# Shaping a nanobody interface against a phosphopantetheine-binding protein

The starting design is a 123-residue nanobody that sits across several helices and a long loop of its target, a phosphopantetheine-binding protein from the Rhizobium/Agrobacterium group. Every structure and binding effect described here is a computer prediction, not a measurement.

Target sequence: GYVAPEGAVEETLAAIWADLLRVERVGRHDNFFELGGHSLLAVRAVNRLASVFTIDVTLRSLFERPIMTDQAAYIEARLAISVAPSQGHREIEI

Starting nanobody: QVQLQESGGGLVQAGSSLRLACAATGSDFIFIKRGWYRQAPGKQRGMVAIINVVGRTKYADSVKGRFTISRDNAKNTVYLQMNSLKPEDTATYYCHADGFNFDPHDFSLLDYWGQGTQVTVSS

A model of the two together, with the target as the first chain:
């Protein structure tokens, strides 16, 4: 059954997947590909996640970790090692 | 909608400390990244300090070791502790937040800026 996302990373990931997959909601144990995801949507998902979180997100990560909580854990690990200003909001001070 | 309000700016002597606060009000907003930027007269706005959703931080080289960004999620507030202030730190300081509305019928990636708070450091 449905289990709601927990925390900001899961909530954001779930919202992005729901928007791309055209479903009302994405739960913690949902599988991107079982919800109707395919290769083109996977590319769009990783690109959007990389942009939103300002990290590198590989297409391989989504195929290897298609369950929402597993992909969220991957994203959290990436966020723990770096942070950068969002593109378009970066301004030069020097 | 989210509104960001800076506070804590002022006029201080070099070597002093200030603590800026940026409170977010008016929403169920999911914050992905928050930060402080500054703009001196005649200069472009530049990053001072940023903090992401898991607490990782980054600082401009000019402020490393003197400034510390932190947050209090319960108060939806981000802080900038500014120690050992120099005249070169004189600027308008703006807080910034990006993320998403917590509304499944109005999901969108958004970013917000505060109106700015003046910090002036005299020699």
């Amino acid at each position: 059954g449905y289990v709601a996302p927990e925390g900001a990373v899961e909530e954001t990931l779930a919202a992005i997947w729901a928007d791309l997959l055209r479903v009302e909601r994405v739960g913690r144990h949902d599988n991107f590909f079982e919800l109707g995801g395919h290769s083109l949507l996977a590319v769009r998902a990783v690109n959007r996640l990389a942009s939103v979180f300002t990290i590198d997100v590989t297409l391989r990560s989504l195929f290897e970790r298609p369950i929402m909580t597993d992909q969220a854990a991957y994203i959290e690990a990436r966020l723990a090692i770096s942070v950068a200003p969002s593109q378009g909001h970066r301004e030069i001070e020097i | 909608q989210v509104q960001l309000q800076e506070s804590g700016g002022g006029l201080v002597q070099a070597g002093s400390s200030l603590r800026l606060a940026c409170a977010a009000t008016g929403s169920d907003f999911i914050f992905i990244k928050r930060g402080w930027y500054r703009q001196a007269p005649g200069k472009q706005r530049g990053m001072v300090a940023i903090i992401n959703v898991v607490g990782r931080t980054k600082y401009a080289d000019s402020v490393k070791g003197r400034f510390t960004i932190s947050r209090d999620n319960a108060k939806n507030t981000v802080y900038l502790q500014m120690n050992s202030l120099k005249p070169e730190d004189t600027a308008t300081y703006y807080c910034h937040a990006d993320g998403f509305n917590f509304d499944p019928h109005d999901f969108s990636l958004l970013d917000y800026w505060g109106q700015g708070t003046q910090v002036t450091v005299s020699s």

Numbering is sequential along each chain, not by an antibody scheme. In the binder's CDR1, I32 rests on target T12, V52 and F53, while K33 hydrogen-bonds to target T54, A84 and S86. CDR2 lies mainly along the target stretch from L79 to P85. CDR3 places F100, F102, F107 and L109 on the target's helices, and its D98 hydrogen-bonds to target S86.

Each round makes one or more swaps in the incumbent, the best binder so far, and is judged against it.

## Round 1: I32A

With I32A, computed binding goes down sharply. The isoleucine fits against a largely nonpolar patch formed by target T12, V52 and F53, and the alanine variant has no reliable pose. A lone methyl group may be too little to support CDR1 here. The starting design remains the incumbent.

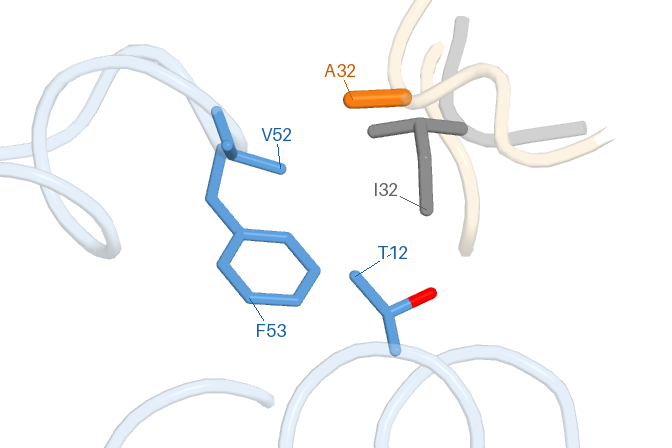
I32A beside target T12, V52 and F53, with the old side chain in gray, the new one in orange and target residues in blue. In every panel, a dashed line is a polar contact in that particular model; the description keeps to bonds found in a majority of the models.

## Round 2: I30R and R56K

Together, I30R and R56K are predicted to improve binding, and both enter the new incumbent. In CDR1, position 30 trades a nonpolar contact with target A8 for a salt bridge to target E11. In CDR2, lysine still lies along target A80 to V83 but lacks arginine's backbone hydrogen bonds. Binder K43 also picks up target I94. The charge pair is a plausible contributor, although neither swap is tested alone.

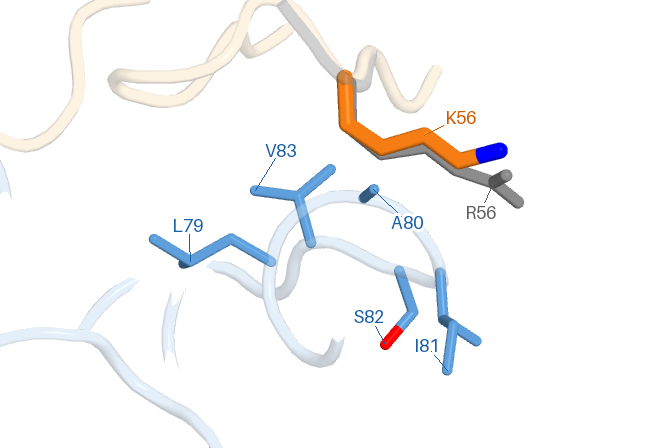
R56K beside target L79 to V83.

## Round 3: K33R

K33R leaves computed binding about level, so the incumbent keeps its CDR1 lysine. Arginine retains the hydrogen bond to target T54 and adds one to the backbone of target V52, but gives up those to target A84 and S86. Framework contacts with the target's tail also disappear. Gains and losses may roughly cancel.

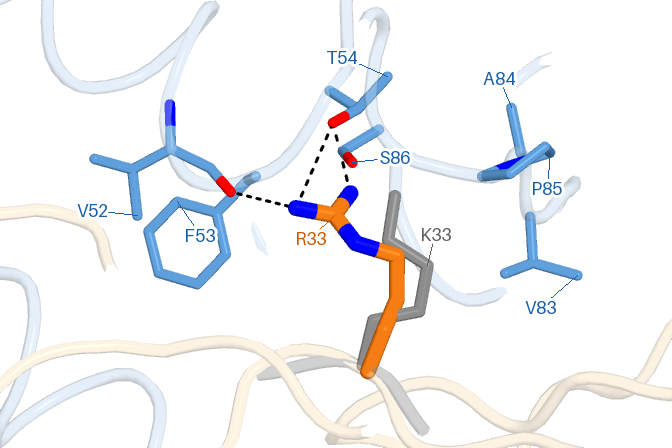
K33R between target V52 to T54 and V83 to S86.

## Round 4: I32L and N52R

The pair I32L and N52R underperforms badly in silico and is dropped. In the incumbent, I32 touches target T12 and F53, while N52 in CDR2 hydrogen-bonds to the backbone of target L79 and rests on target V83. The variant cannot be placed with confidence. Arginine might crowd the asparagine's site, but this round cannot separate the two swaps.

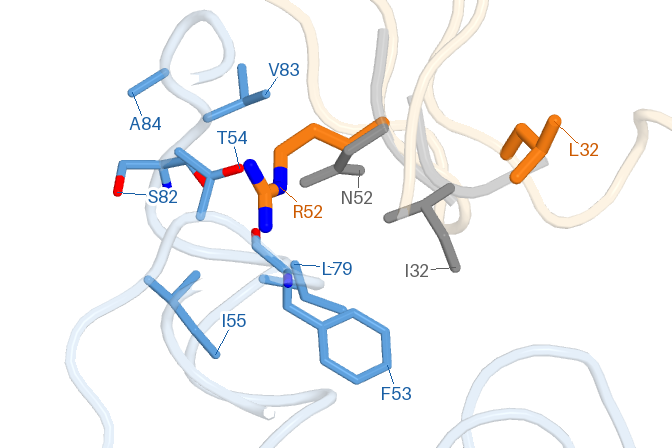
I32L and N52R laid onto the earlier pose, near target F53, T54, L79 and V83.

## Round 5: I32L

On its own, I32L is computed to be strongly unfavorable and is not kept. Where isoleucine meets target T12 and F53, leucine yields no dependable model of the complex. The two are equal in size but branch at different carbons, which suggests that shape matters. This swap could account for round 4, leaving the effect of N52R unknown.

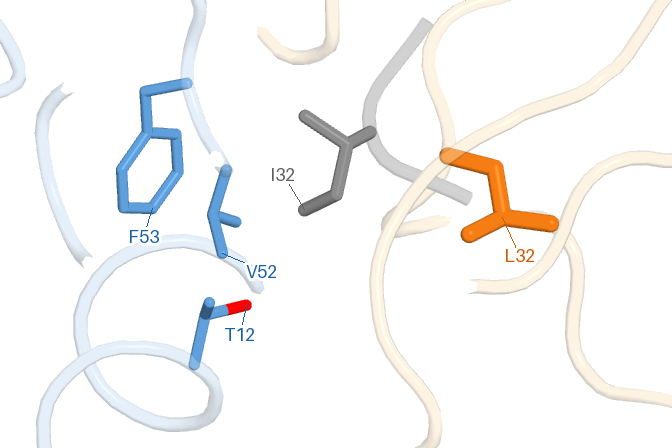
I32L laid onto the earlier pose, beside target T12, V52 and F53.

## Round 6: I32V

Computed binding is essentially unchanged by I32V, and the incumbent stands. Valine makes no lasting contact in place of those with target T12 and F53. The pose shifts: binder F31 reaches target A8 and E11, binder F100 reaches target V52, and the R30 salt bridge is among the losses. Valine and isoleucine both branch at the beta carbon, unlike alanine and leucine, so that branching may help hold CDR1 in a usable shape.

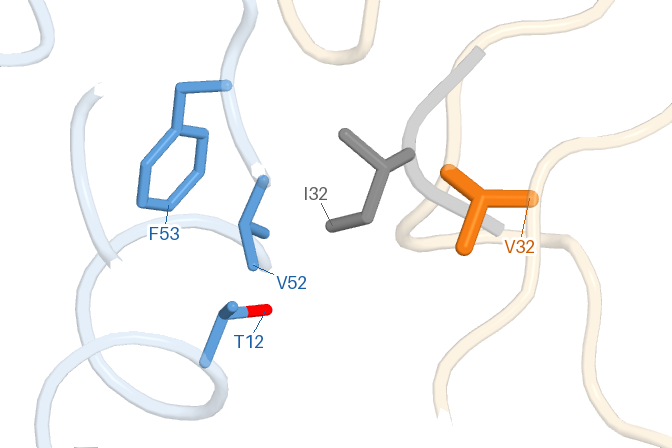
I32V beside target T12, V52 and F53.

## Round 7: D98F

D98F is predicted to impair binding severely and is discarded. The CDR3 aspartate hydrogen-bonds to target S86, and no trustworthy pose emerges with phenylalanine. The ring cannot make that bond and may also be too bulky for this polar spot.

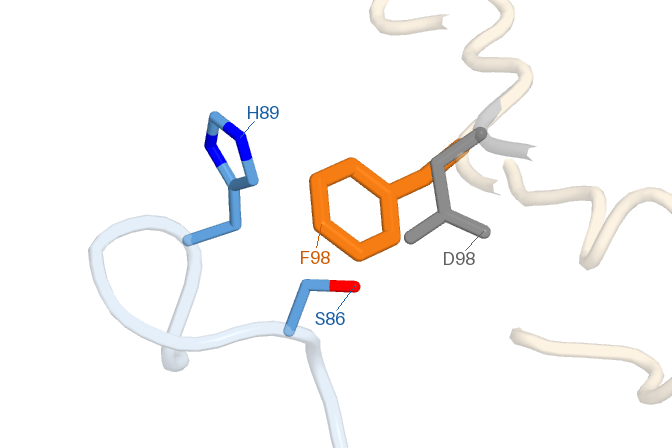
D98F laid onto the earlier pose, near target S86 and H89.

## Round 8: K56I and L109N

Combining K56I with L109N sends computed binding far down, so neither is kept. In the incumbent, K56 runs along target A80 to V83, whereas L109 in CDR3 only grazes target S51. The variant's placement is too uncertain to read contacts from. Losing lysine's reach, putting a polar group at position 109, or both could be responsible.

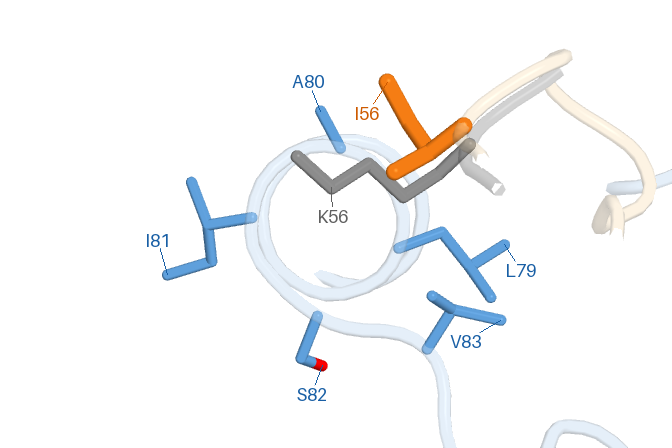
K56I beside target L79 to V83.

## Round 9: F100L

F100L performs on a par with the incumbent in silico and is not adopted. This CDR3 position moves its contact from target T12 to I16, while neighboring binder F102 moves from target E11 to A15. The helix face seems able to accept either hydrophobic side chain.

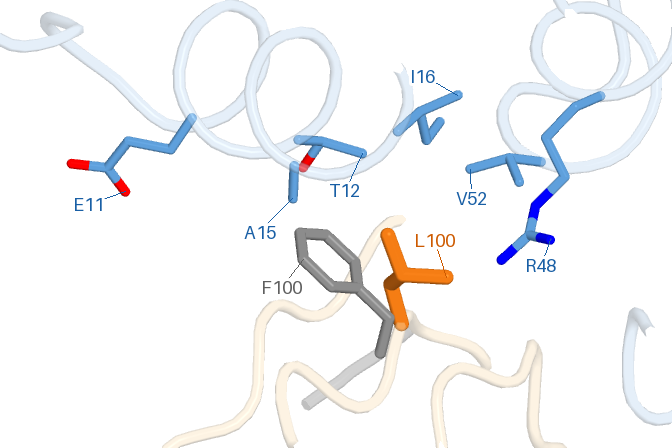
F100L near target E11, T12, A15 and I16.

## Round 10: N52S and V54Q

The double swap N52S and V54Q is computed to be highly unfavorable, and the incumbent stays. Both original CDR2 residues engage target L79, the asparagine by a hydrogen bond to its backbone and the valine by nonpolar contact. No convincing pose is found for the variant. Serine may be too short, or glutamine too long and polar, but their effects cannot be told apart.

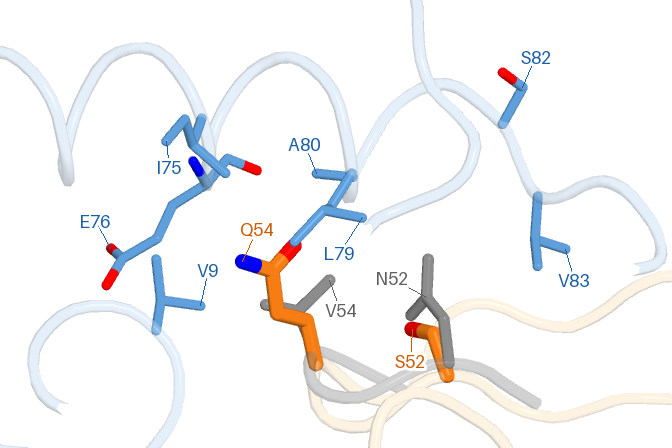
N52S and V54Q laid onto the earlier pose, near target E76, L79, S82 and V83.

## Round 11: D106G

With D106G, computed binding goes up, and the variant becomes the incumbent. Neither residue at this CDR3 position holds a contact with the target. Elsewhere, binder V53, F100 and F102 gain contacts with target F53, V52 and A15, respectively, while the R30 salt bridge and some framework contacts are lost. The benefit is presumably indirect: glycine's flexibility, or the removal of a charge, may let the loop settle against the helices.

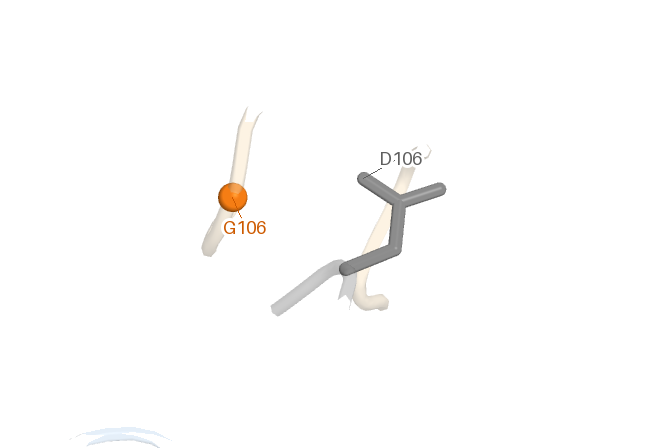
D106G with the old binder laid onto the new pose and no target residue close enough to be drawn.

## Round 12: K33R

Tried on the new incumbent, K33R underperforms in silico and is set aside. Arginine keeps lysine's hydrogen bonds to target T54 and A84 and adds one to the backbone of target V52. It loses touch with target V83, and binder F102 leaves target I16. These contacts do not clearly explain the decline. The same swap is neutral in round 3, so its effect appears to depend on the rest of the binder.

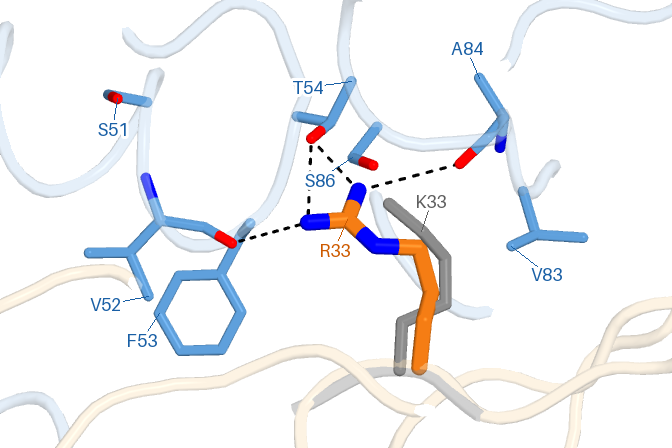
K33R among target V52, T54, V83, A84 and S86.

## Round 13: R30I and D98S

R30I paired with D98S is predicted to impair binding greatly, and neither carries forward. Binder R30 now only brushes target A15, and the restored isoleucine contacts target A8 and E11. Serine 98 loses the hydrogen bond to target S86, and binder V53 and F102 lose helix contacts. Together with round 7, this points toward a need for the aspartate, though R30I may share the blame.

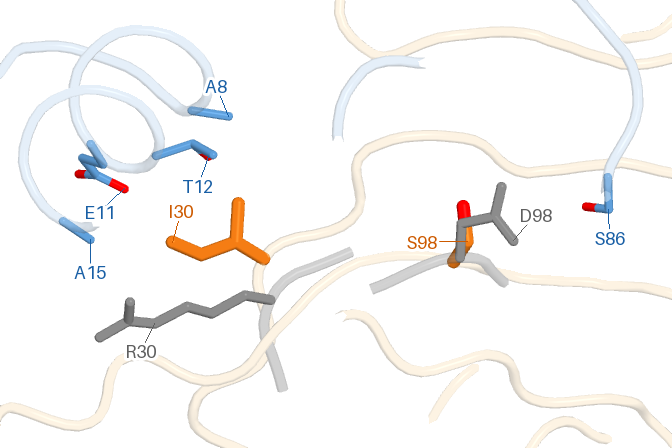
R30I and D98S with target A8, E11, T12, A15 and S86.

## Round 14: I50L and F107I

Computed binding goes down with I50L and F107I, leaving the incumbent in place. In CDR2, leucine keeps the same partners, target V83, A84 and P85. In CDR3, isoleucine retains target I16 and R48 but no longer reaches target V52. Binder K33 also loses its hydrogen bond to target T54. The shorter reach at 107 is a possible cause, but I50L cannot be excluded.

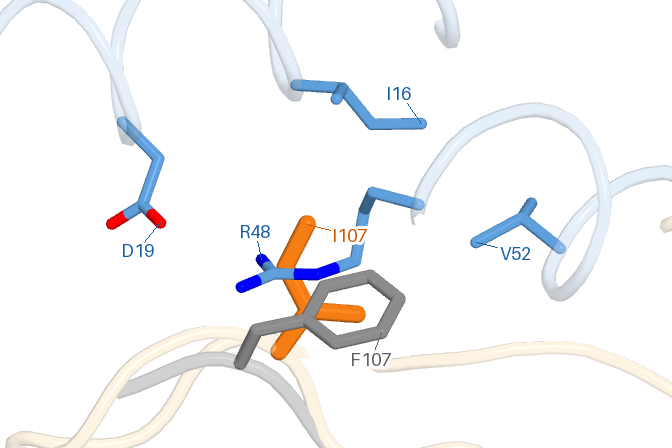
F107I near target I16, D19, R48 and V52.

## Round 15: F107A

F107A is computed to be unfavorable, so phenylalanine stays. Its ring spans target I16, R48 and V52, whereas alanine offers only a hydrogen bond from its backbone to target R48. Binder V53 and F102 lose contacts as well, although the R30 salt bridge returns. A large side chain probably helps by bridging two target helices.

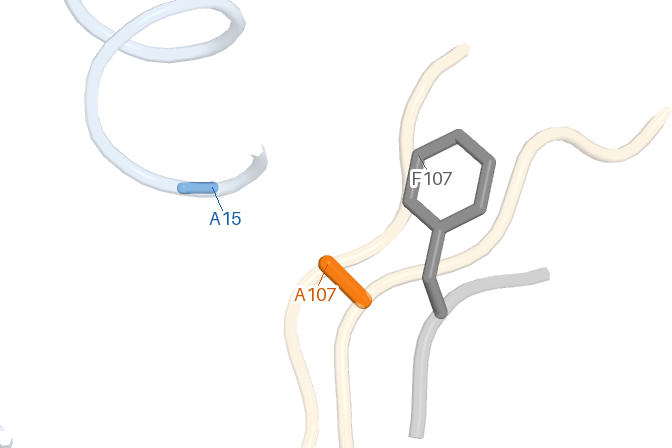
F107A near target A15, with the old binder laid onto the new pose.

## Round 16: L109A

The L109A variant underperforms the incumbent in silico and is dropped. Leucine now lies against target S51 and V52, and alanine holds neither. Binder I32 and F100 also lose target V52, suggesting that leucine supports a hydrophobic cluster around that valine. Again, the R30 salt bridge reappears without making up the loss.

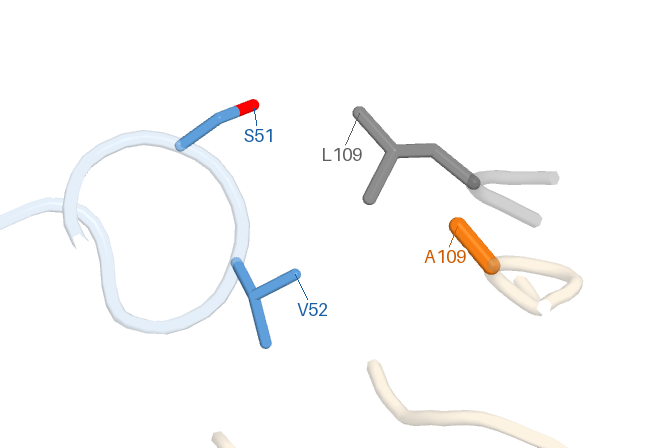
L109A beside target S51 and V52.

## Round 17: F102I

F102I is predicted to improve binding and joins the incumbent. At this CDR3 position, isoleucine touches the same target residues as phenylalanine: A15, I16 and D19. The contacts therefore do not explain the gain, though a compact aliphatic side chain may fit this helix surface more snugly than a flat ring.

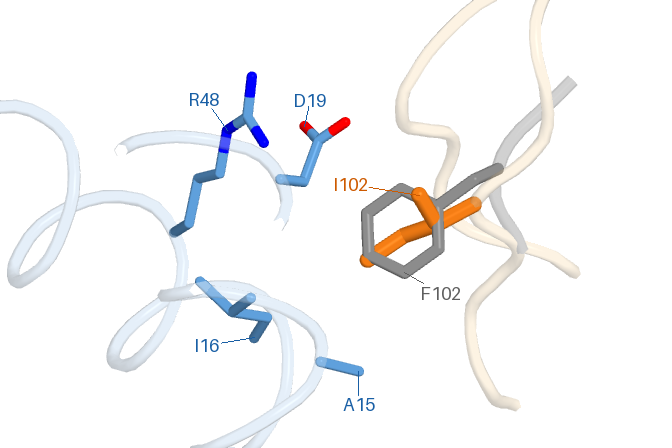
F102I beside target A15, I16, D19 and R48.

## The overall best design

The best design carries I30R, R56K, F102I and D106G. It far outperforms the starting nanobody in silico, and its interface is predicted with confidence.

Final nanobody: QVQLQESGGGLVQAGSSLRLACAATGSDFRFIKRGWYRQAPGKQRGMVAIINVVGKTKYADSVKGRFTISRDNAKNTVYLQMNSLKPEDTATYYCHADGFNIDPHGFSLLDYWGQGTQVTVSS

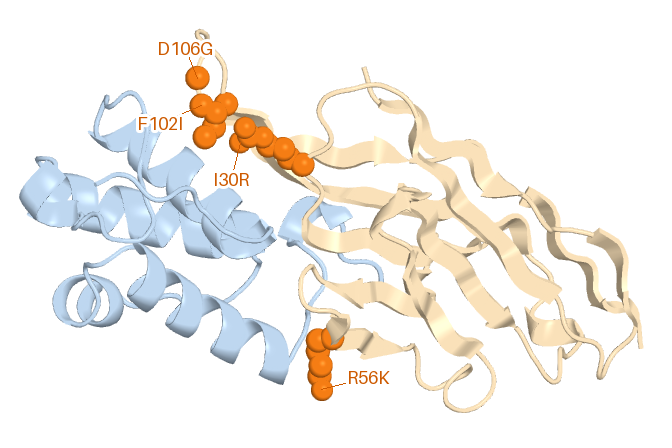
The whole final complex, with the target in pale blue, the binder in pale orange and the side chains that differ from the start as orange spheres.

## What this target wants from a binder

On the target's helices, the predictions favor hydrophobic side chains of particular shapes. Binder position 32, beside target V52 and F53, does best with beta-branched isoleucine or valine. Binder F107 and L109 help surround target V52, position 100 accepts phenylalanine or leucine, and isoleucine is preferred to phenylalanine at 102. Glycine is favored over aspartate at 106, even without a contact of its own.

Along the target's loops and the adjoining helix end, the favored designs keep hydrogen bonds from binder K33 to target T54, binder D98 to target S86, and binder N52 to the backbone of target L79. Binder I50, V54, K56 and K58 line the target from L79 to P85. The evidence for binder positions 30, 50, 52, 54 and 56 comes only from paired swaps. R30 and K56 are favored together, yet the salt bridge to target E11 is absent from the final interface.

The predictions argue against alanine or leucine at binder position 32, phenylalanine at 98, and alanine at 107 or 109, and they show no benefit from arginine at 33. Overall, they favor preserving the close hydrophobic fit and the existing polar anchors over adding another salt bridge or hydrogen bond.